Scientist: The target is a bacterial HRDC domain-containing protein, with this sequence: MLSGTGSSGHAPKASSRASAPEAVLDAAALALFERLRAHRMQVASREGVPPYVVASDRSLRDLALLRPRNRDQLLLAHGIGPAKADKYGAGLLEVIAAAG

The starting nanobody, numbered sequentially along its chain, is: QVQLQESGGGLVQAGGSLRLSCAASGRTEGILVMGWFRQAPGKEREFVAAIWSGVGRTKYVDSVKGRFTISRDNSKNTVYLEMNSLKPEDTAVYYCGAISPGGNSGGPNNPEFYWGQGTQVTVSS

Co-folded model of the target and the binder:
């Protein structure tokens, strides 16, 4: 159990019904999202970069929902362009495949 | 379980416009995202644009921003790609793709990816 808060910083403001920028992840998607975040931390540590350089939380939420199995499907996620897919994509796909 | 049919391709002069359509049929409820890819002769397939079913979020490859617009008609399960200011480098076979939850896949919670047959777009200089 982590001692800190998850990826969210603060509770949403009053307009959650009119604008809900974050989709609610079901239990399976949330578990995959957390595994993707753990993987991101390992890669970021090895490369000496901040975690968002590997992938943003928004990108990882998309991946938890889409569960891509190849490069084309990765490119559907927010913030995943060709360069990021080529550099980090294989690792992300391995985490997703292991969850299935 | 999902079938995708593209239409609207053709030959157009540079600077011209085309509108591609991708109609989804079959078990279309639960489609998470639909999008367009393209493949020119001798090149790798390239992402073009996508639209998510939820809030309708869109994403475009940089080379088409401001020229192409992806949109969706929910009542027809149809996605459109309006292509303006076409250039010869836009010449390609355009494929529609979709991801849906994999209720009938070989494993639980295993989304399925579906492709259309492709439609040719040729932009002459």
């Amino acid at each position: 159990m982590l001692s800190g808060t998850g990826s969210s910083g603060h509770a949403p403001k009053a307009s959650s019904r009119a604008s809900a920028p974050e989709a609610v992840l079901d239990a399976a998607a949330l578990a995959l999202f957390e595994r993707l975040r753990a993987h991101r931390m390992q890669v970021a540590s090895r490369e000496g970069v901040p975690p968002y350089v590997v992938a943003s939380d928004r990108s990882l939420r998309d991946l938890a929902l889409l569960r891509p199995r190849n490069r084309d499907q990765l490119l559907l996620a927010h913030g995943i362009g060709p360069a990021k897919a080529d550099k980090y994509g294989a690792g992300l796909l391995e985490v997703i495949a292991a969850a299935g | 379980q999902v079938q995708l049919q593209e239409s609207g391709g053709g030959l157009v002069q540079a600077g011209g416009s085309l509108r591609l359509s991708c109609a989804a049929s079959g078990r279309t409820e639960g489609i998470l995202v639909m999008g367009w890819f393209r493949q020119a002769p001798g090149k790798e397939r390239e992402f073009v644009a996508a639209i998510w079913s939820g809030v309708g979020r869109t994403k475009y490859v940089d080379s088409v921003k401001g020229r192409f617009t992806i949109s969706r008609d929910n009542s027809k399960n149809t996605v459109y790609l309006e292509m303006n200011s076409l250039k010869p480098e836009d010449t390609a076979v355009y494929y529609c793709g979709a991801i849906s939850p994999g209720g009938n896949s070989g494993g639980p919670n295993n989304p399925e990816f579906y492709w259309g047959q492709g439609t040719q777009v040729t932009v002459s200089s």

Colleague: The structures and binding effects are all predictions from computer models, not measurements.

Scientist: The first step is L32Y, in the binder's CDR1, where Leu32 rests against target Leu66. What happens?

Colleague: It is computed to be strongly unfavorable, so the starting design remains the reference. No reliable pose emerges. A bulky, rigid ring may not fit where the two leucines meet.

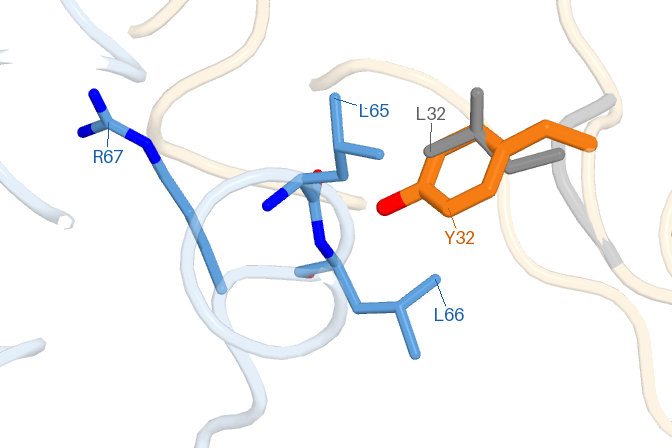
L32Y near target Leu65, Leu66 and Arg67, with the old side chain gray, the new one orange and target residues blue. These views use one predicted model apiece and draw its polar contacts as dashes; some don't hold up in repeat predictions, and the text doesn't count them.

Scientist: What about L32D with R57F? Besides the Leu32 contact, this involves CDR2's Arg57, which forms a salt bridge with target Asp62 and lies near the like charge of target Arg58.

Colleague: The pair is computed to be very unfavorable, again without a dependable pose. Charge beside a leucine and the loss of a salt bridge could each be responsible.

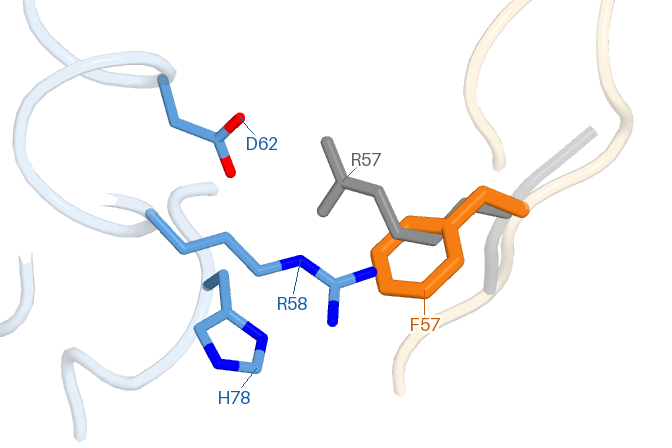
R57F with target Arg58, Asp62 and His78.

Scientist: Next come G54R and I99L. Gly54 in CDR2 has no steady contact, while Ile99 in CDR3 packs against target Leu66, Gln73 and Leu76.

Colleague: This step is computed to be favorable and becomes the reference. Leu99 keeps all three partners, Arg54 grazes target Pro21, and binder Asn109 trades its backbone hydrogen bond to target Arg67 for another bond to that residue. Leucine's branching may fit the hydrophobic patch better, but neither mutation can be credited alone.

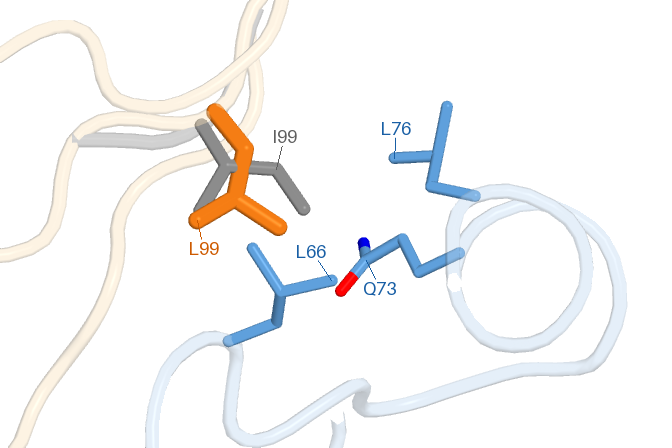
I99L with target Leu66, Gln73 and Leu76.

Scientist: And P101R? That CDR3 proline makes no lasting contact with the target.

Colleague: It is computed to be favorable, and the reference takes it on. Arg101 only brushes target Asp26 and Leu65, while binder Asn109 loses its hydrogen bond to target Arg67. Attraction to the aspartate or a freer loop might help, though the contacts don't really explain the gain.

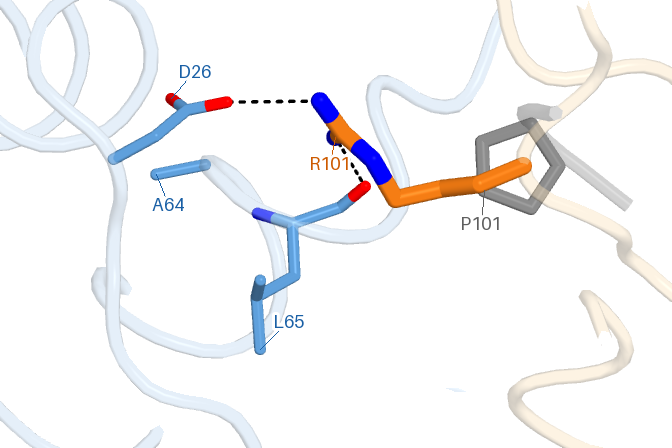
P101R with target Asp26, Ala64 and Leu65.

Scientist: Now V33S with R57A. Val33 in CDR1 sits against target Leu76, and Arg57 pairs with target Asp62.

Colleague: Together they are computed to be highly unfavorable. Ser33 hydrogen bonds to the backbone of target Leu76, Ala57 has no steady partner, and the pose shifts. Binder Phe47 and Trp52 find new contacts, but packing on target Asp62, Leu66 and Arg67 is reduced. That probably fails to repay a lost hydrophobic contact and salt bridge.

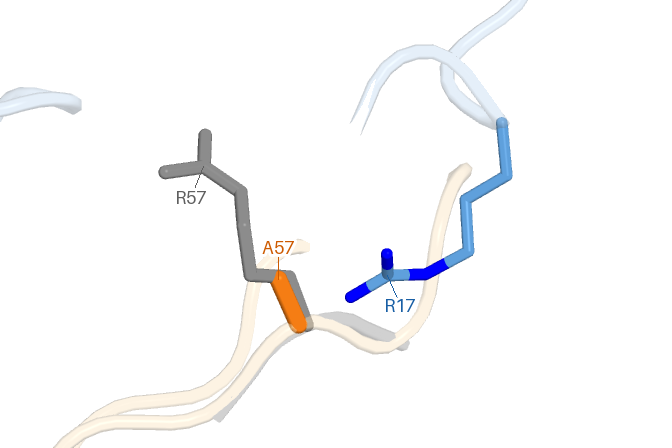
R57A with target Arg17, the old binder overlaid on the new pose.

Scientist: How do L32I and F113N fare? Leu32 touches target Leu66, and Phe113 in CDR3 lies against target Gln73 and Leu76.

Colleague: The result is computed to be strongly unfavorable. Ile32 preserves its contact. Asn113 hydrogen bonds to target Gln73 but no longer reaches Leu76, and the binder's framework Trp115 leaves target Asp72. Losing the ring's broad surface seems the likelier cause.

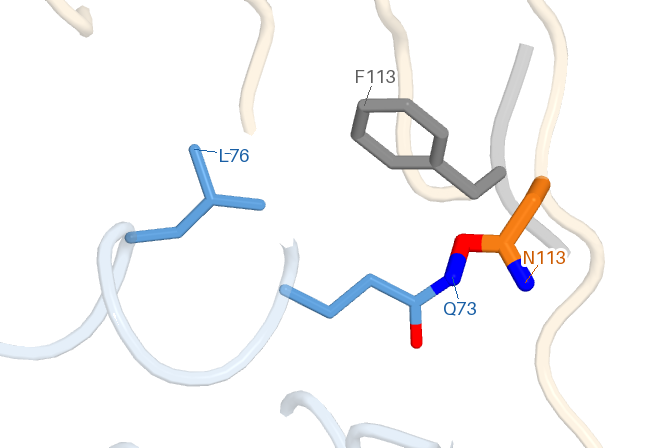
F113N with target Gln73 and Leu76.

Scientist: What does S53A do, at a CDR2 serine with no steady target contact?

Colleague: It is computed to be neutral, and the reference stays. Alanine finds no partner either, so the hydroxyl seems to matter little.

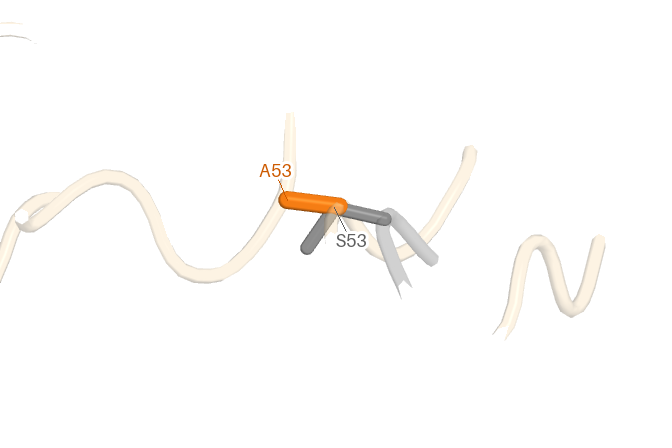
S53A, with no target residue close enough to draw.

Scientist: Suppose L32I comes with L99I. Leu32 meets target Leu66, and Leu99 meets target Leu66, Gln73 and Leu76.

Colleague: The effect is computed to be negligible, so neither is kept. Ile32 adds target Leu65, while Ile99 loses Gln73. Elsewhere, binder Arg101 and Asn109 gain contacts as Phe113 and Trp115 each lose one. These changes may roughly cancel, and both positions appear to accept either isomer.

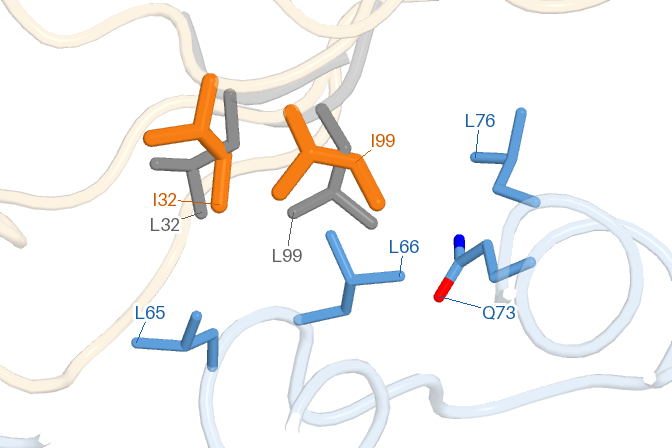
L99I and L32I with target Leu65, Leu66, Gln73 and Leu76.

Scientist: Then L32I with M34V? Leu32 is on target Leu66 as before, and Met34, also in CDR1, has no steady contact.

Colleague: This combination is computed to be favorable, and both mutations enter the reference. Ile32 still packs against target Leu66, and Val34 stays off the interface, so the contacts offer no explanation. Valine might support the loop from within, but it is never tested alone.

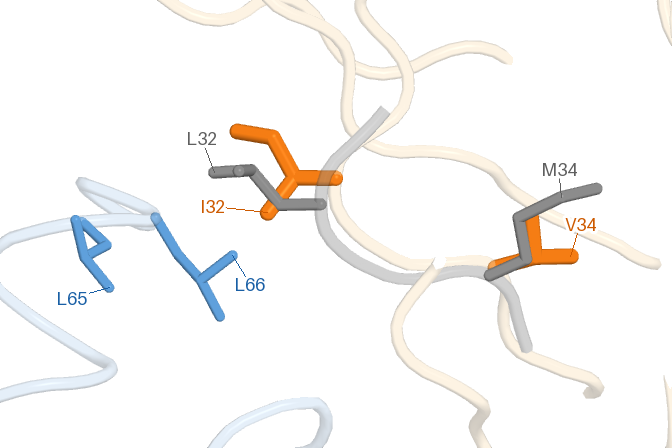
L32I and M34V with target Leu65 and Leu66.

Scientist: Consider V33E and L99T. Val33 touches target Leu76, and in the current reference Leu99 packs against target Leu66.

Colleague: They are computed to be very unfavorable. The binder adopts a different pose, with Glu33 against target Leu76 and Thr99 against both leucines. Contact alone is apparently not enough, since polar groups give up water there and get little back.

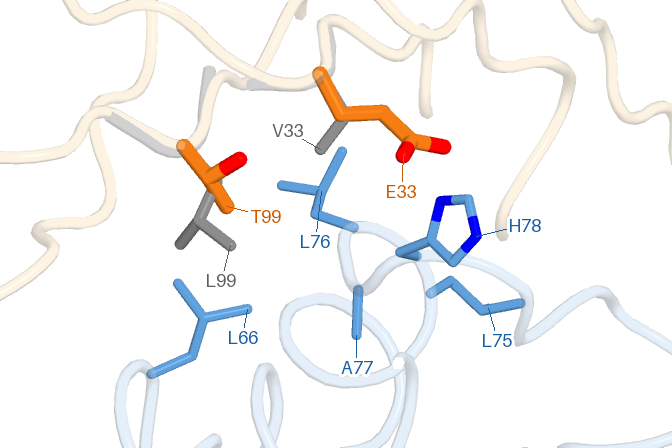
V33E and L99T with target Leu66 and Leu75 through His78, the old binder overlaid on the new pose.

Scientist: What of G56P, at a CDR2 glycine with no regular target partner?

Colleague: That is computed to be about neutral and isn't carried forward. Pro56 makes no steady contact, although binder Asn110 gains a hydrogen bond to target Arg67. The loop seems to tolerate stiffening without profiting from it.

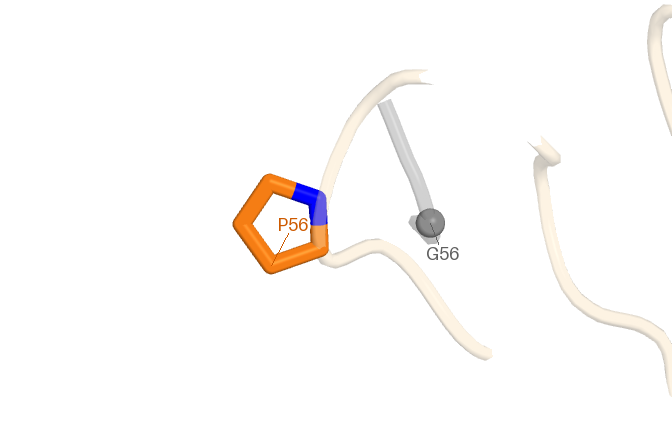
G56P, with no target residue within drawing range.

Scientist: Next is G35I with L99E. Gly35 in CDR1 only skims target Leu76, and Leu99 rests on target Leu66.

Colleague: This step is computed to be highly unfavorable, and the model cannot place the binder with confidence. Isoleucine may crowd a space that glycine leaves open, or glutamate may bury a charge against the leucines.

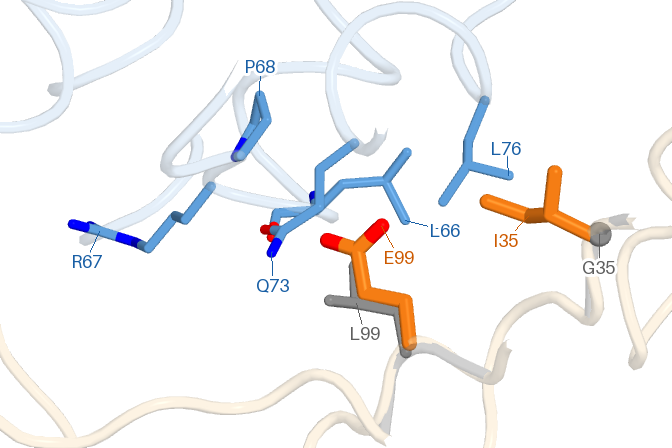
L99E and G35I with target Leu66, Arg67, Pro68, Gln73 and Leu76, the variant overlaid on the earlier pose.

Scientist: And L99Y with P111D? Leu99 contacts target Leu66, while Pro111 in CDR3 packs against target Arg67 and makes a backbone hydrogen bond to target Arg69.

Colleague: The two are computed to be strongly unfavorable. In a shifted pose, Tyr99 keeps target Leu66 and hydrogen bonds to the Leu65 backbone, but binder Ile32 loses its packing. Asp111 hardly reaches target Arg69. The ring may displace its neighbor, and a nearby opposite charge doesn't guarantee a salt bridge.

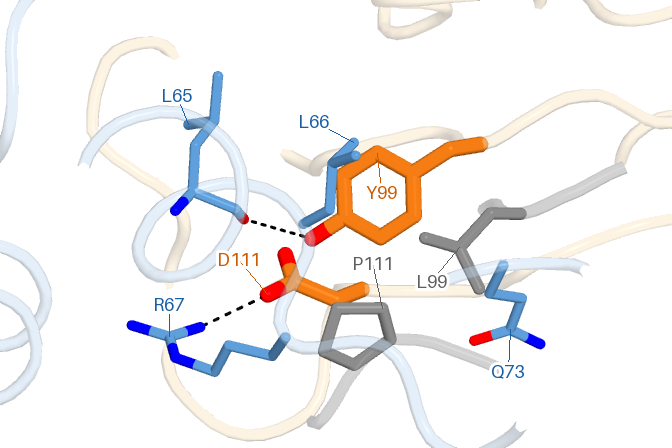
L99Y and P111D with target Leu65, Leu66, Arg67 and Gln73.

Scientist: How about L99R with F113Y? Leu99 sits on target Leu66, and Phe113 on target Gln73 and Leu76.

Colleague: Here the change is computed to be unfavorable. Arg99 hydrogen bonds to the backbone of target Leu65 and Leu66, and Tyr113 to that of Leu66. However, the pose moves, position 113 loses target Leu76, and binder Ile32 and Trp115 lose their packing. The added bonds seem to cost more in fit than they return.

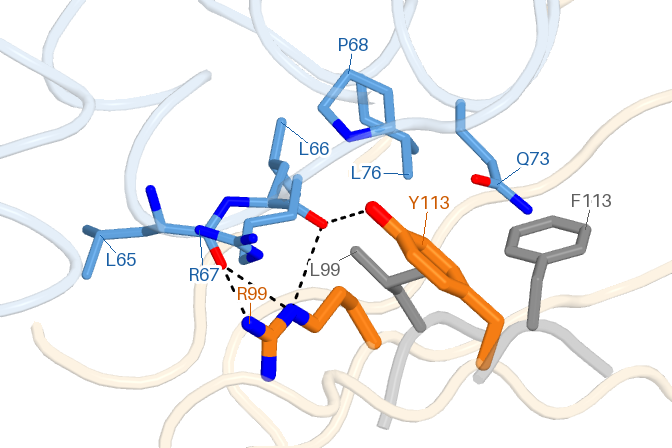
F113Y and L99R with target Leu65 through Pro68, Gln73 and Leu76.

Scientist: Now V33W and W52N. Val33 meets target Leu76, and Trp52 in CDR2 lies across target Asp62 and Leu66.

Colleague: That is computed to be very unfavorable, with no trustworthy pose. Moving the tryptophan plausibly overfills the valine's spot while uncovering target Leu66, though either mutation could suffice.

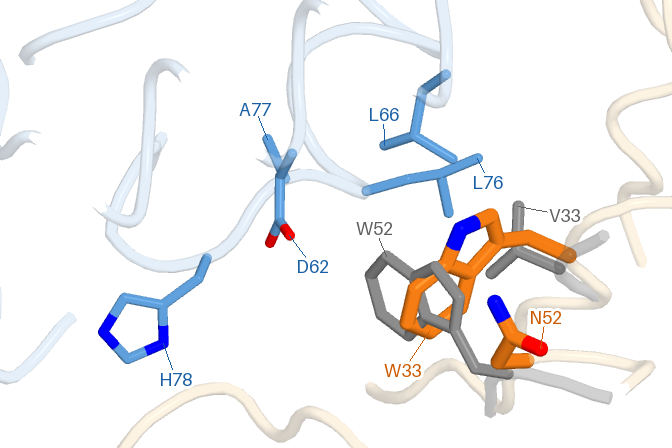
W52N and V33W with target Asp62, Leu66, Leu76, Ala77 and His78.

Scientist: What does P111N do on its own, given the proline's packing on target Arg67 and backbone bond to target Arg69?

Colleague: Its effect is computed to be minimal, so the reference keeps proline. The pose shifts, and Asn111 hydrogen bonds to the backbone of target Leu65 and Leu66. Binder Asn109 now packs against target Arg67 and Trp52 against target Glu22, while Phe113 loses target Leu76. This looks like an even trade of contacts.

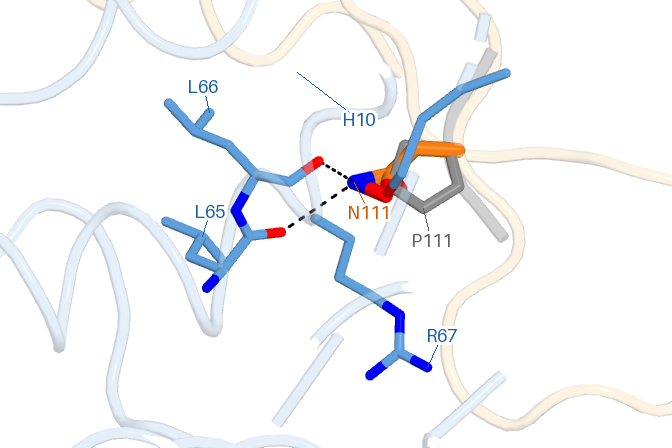
P111N with target His10, Leu65, Leu66 and Arg67, the old binder overlaid on the new pose.

Scientist: Take K59W with L99Y. Lys59 in CDR2 hydrogen bonds to the backbone of target Leu75, Ala77 and Ile80, and Leu99 touches target Leu66.

Colleague: Overall this is computed to be unfavorable. Trp59 retains the first two bonds and packs along target His78, Gly79 and Ile80. Tyr99 contacts target Leu66 and Leu76 and hydrogen bonds to Gln73. The richer contacts don't explain the decline, although lysine's compact charge may suit a cluster of backbone carbonyls better than a ring does.

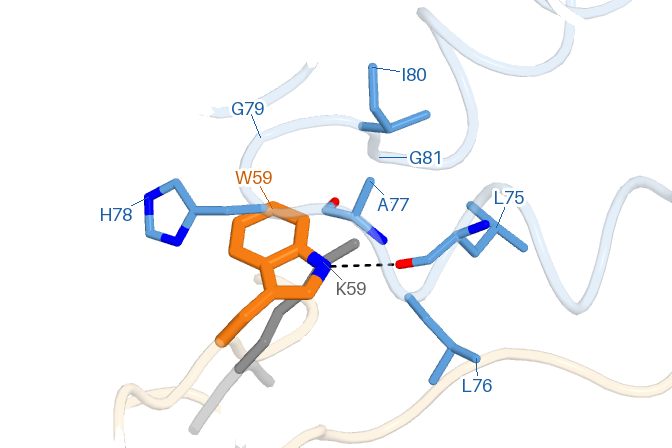
K59W with target Leu75 through Gly81.

Scientist: What about A50L and W52I, both in CDR2? Ala50 just grazes target Leu76, and Trp52 covers target Asp62 and Leu66.

Colleague: The pair is computed to be highly unfavorable and yields no convincing pose. Both newcomers are hydrophobic, so shape is the likely issue: leucine may be too large, or isoleucine too small to replace the flat indole.

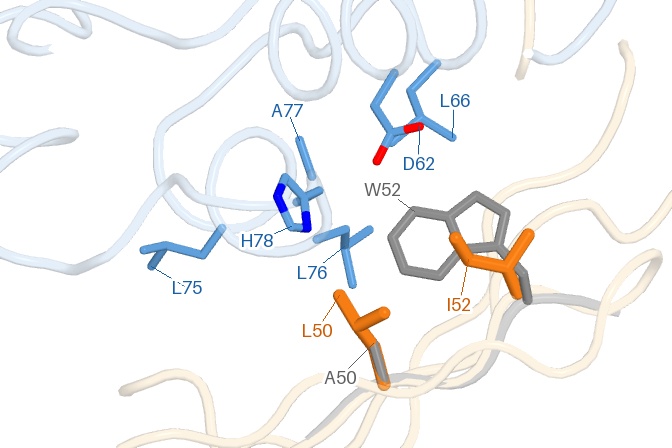
W52I and A50L with target Asp62, Leu66 and Leu75 through His78, the variant overlaid on the earlier pose.

Scientist: And P111E with F113N? Pro111 engages target Arg67 and Arg69, and Phe113 engages target Gln73 and Leu76.

Colleague: These are computed to be strongly unfavorable. As the pose shifts, Glu111 scarcely touches target Gln73 and Asn113 has no steady partner. Binder Leu99 picks up target Leu76, but that probably cannot replace two CDR3 anchors.

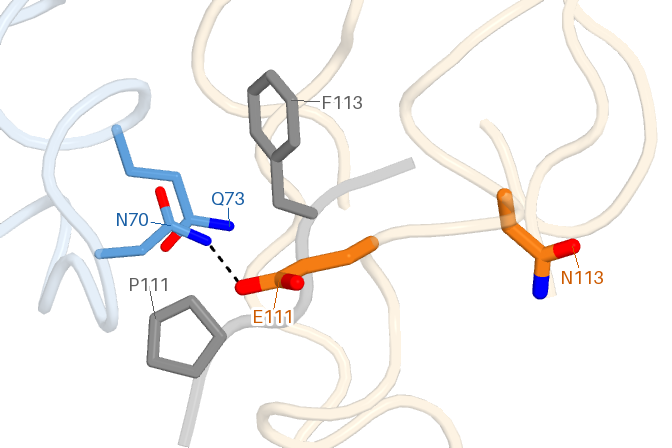
P111E and F113N with target Asn70 and Gln73, the old binder overlaid on the new pose.

Scientist: Which design comes out best overall?

Colleague: The one carrying L32I, M34V, G54R, I99L and P101R. It is computed to be far more favorable than the start, with a confidently modelled interface: QVQLQESGGGLVQAGGSLRLSCAASGRTEGIIVVGWFRQAPGKEREFVAAIWSRVGRTKYVDSVKGRFTISRDNSKNTVYLEMNSLKPEDTAVYYCGALSRGGNSGGPNNPEFYWGQGTQVTVSS

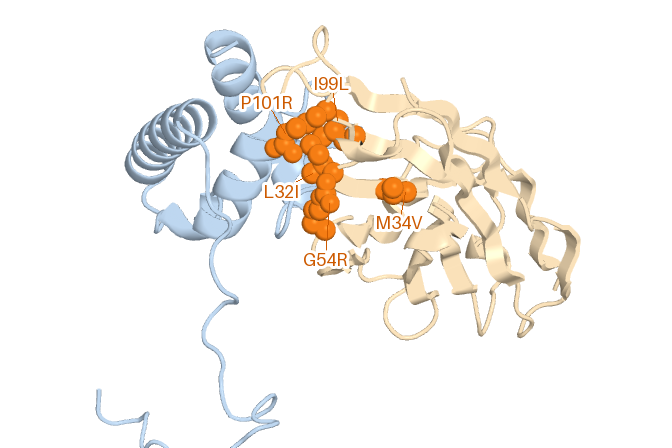
The final complex, with the target pale blue, the binder pale orange and side chains that differ from the start as orange spheres.

Scientist: So what does this target want from a binder?

Colleague: The predictions favor close hydrophobic cover for its helical Leu66, Leu75 and Leu76. On the binder, that means branched aliphatic residues at 32, 33 and 99, with aromatic support from Phe37, Phe47, Trp52 and Phe113. Around that patch, binder Arg57 pairs with target Asp62, Arg45 and Trp115 meet target Asp72, and Lys59 bonds to the target backbone. Binder position 111 accepts proline or asparagine, and the best design also has Val34, Arg54 and Arg101, which make little direct contact.

The predictions argue against bulky or polar replacements at binder positions 32, 33 and 99, enlarging Gly35 or Ala50, shrinking Trp52 or Phe113, removing Arg57, and placing an acid at 111. Most of these warnings rest on paired mutations, so individual blame is uncertain. Extra hydrogen bonds are not expected to help when they come at the expense of packing on the target's leucines.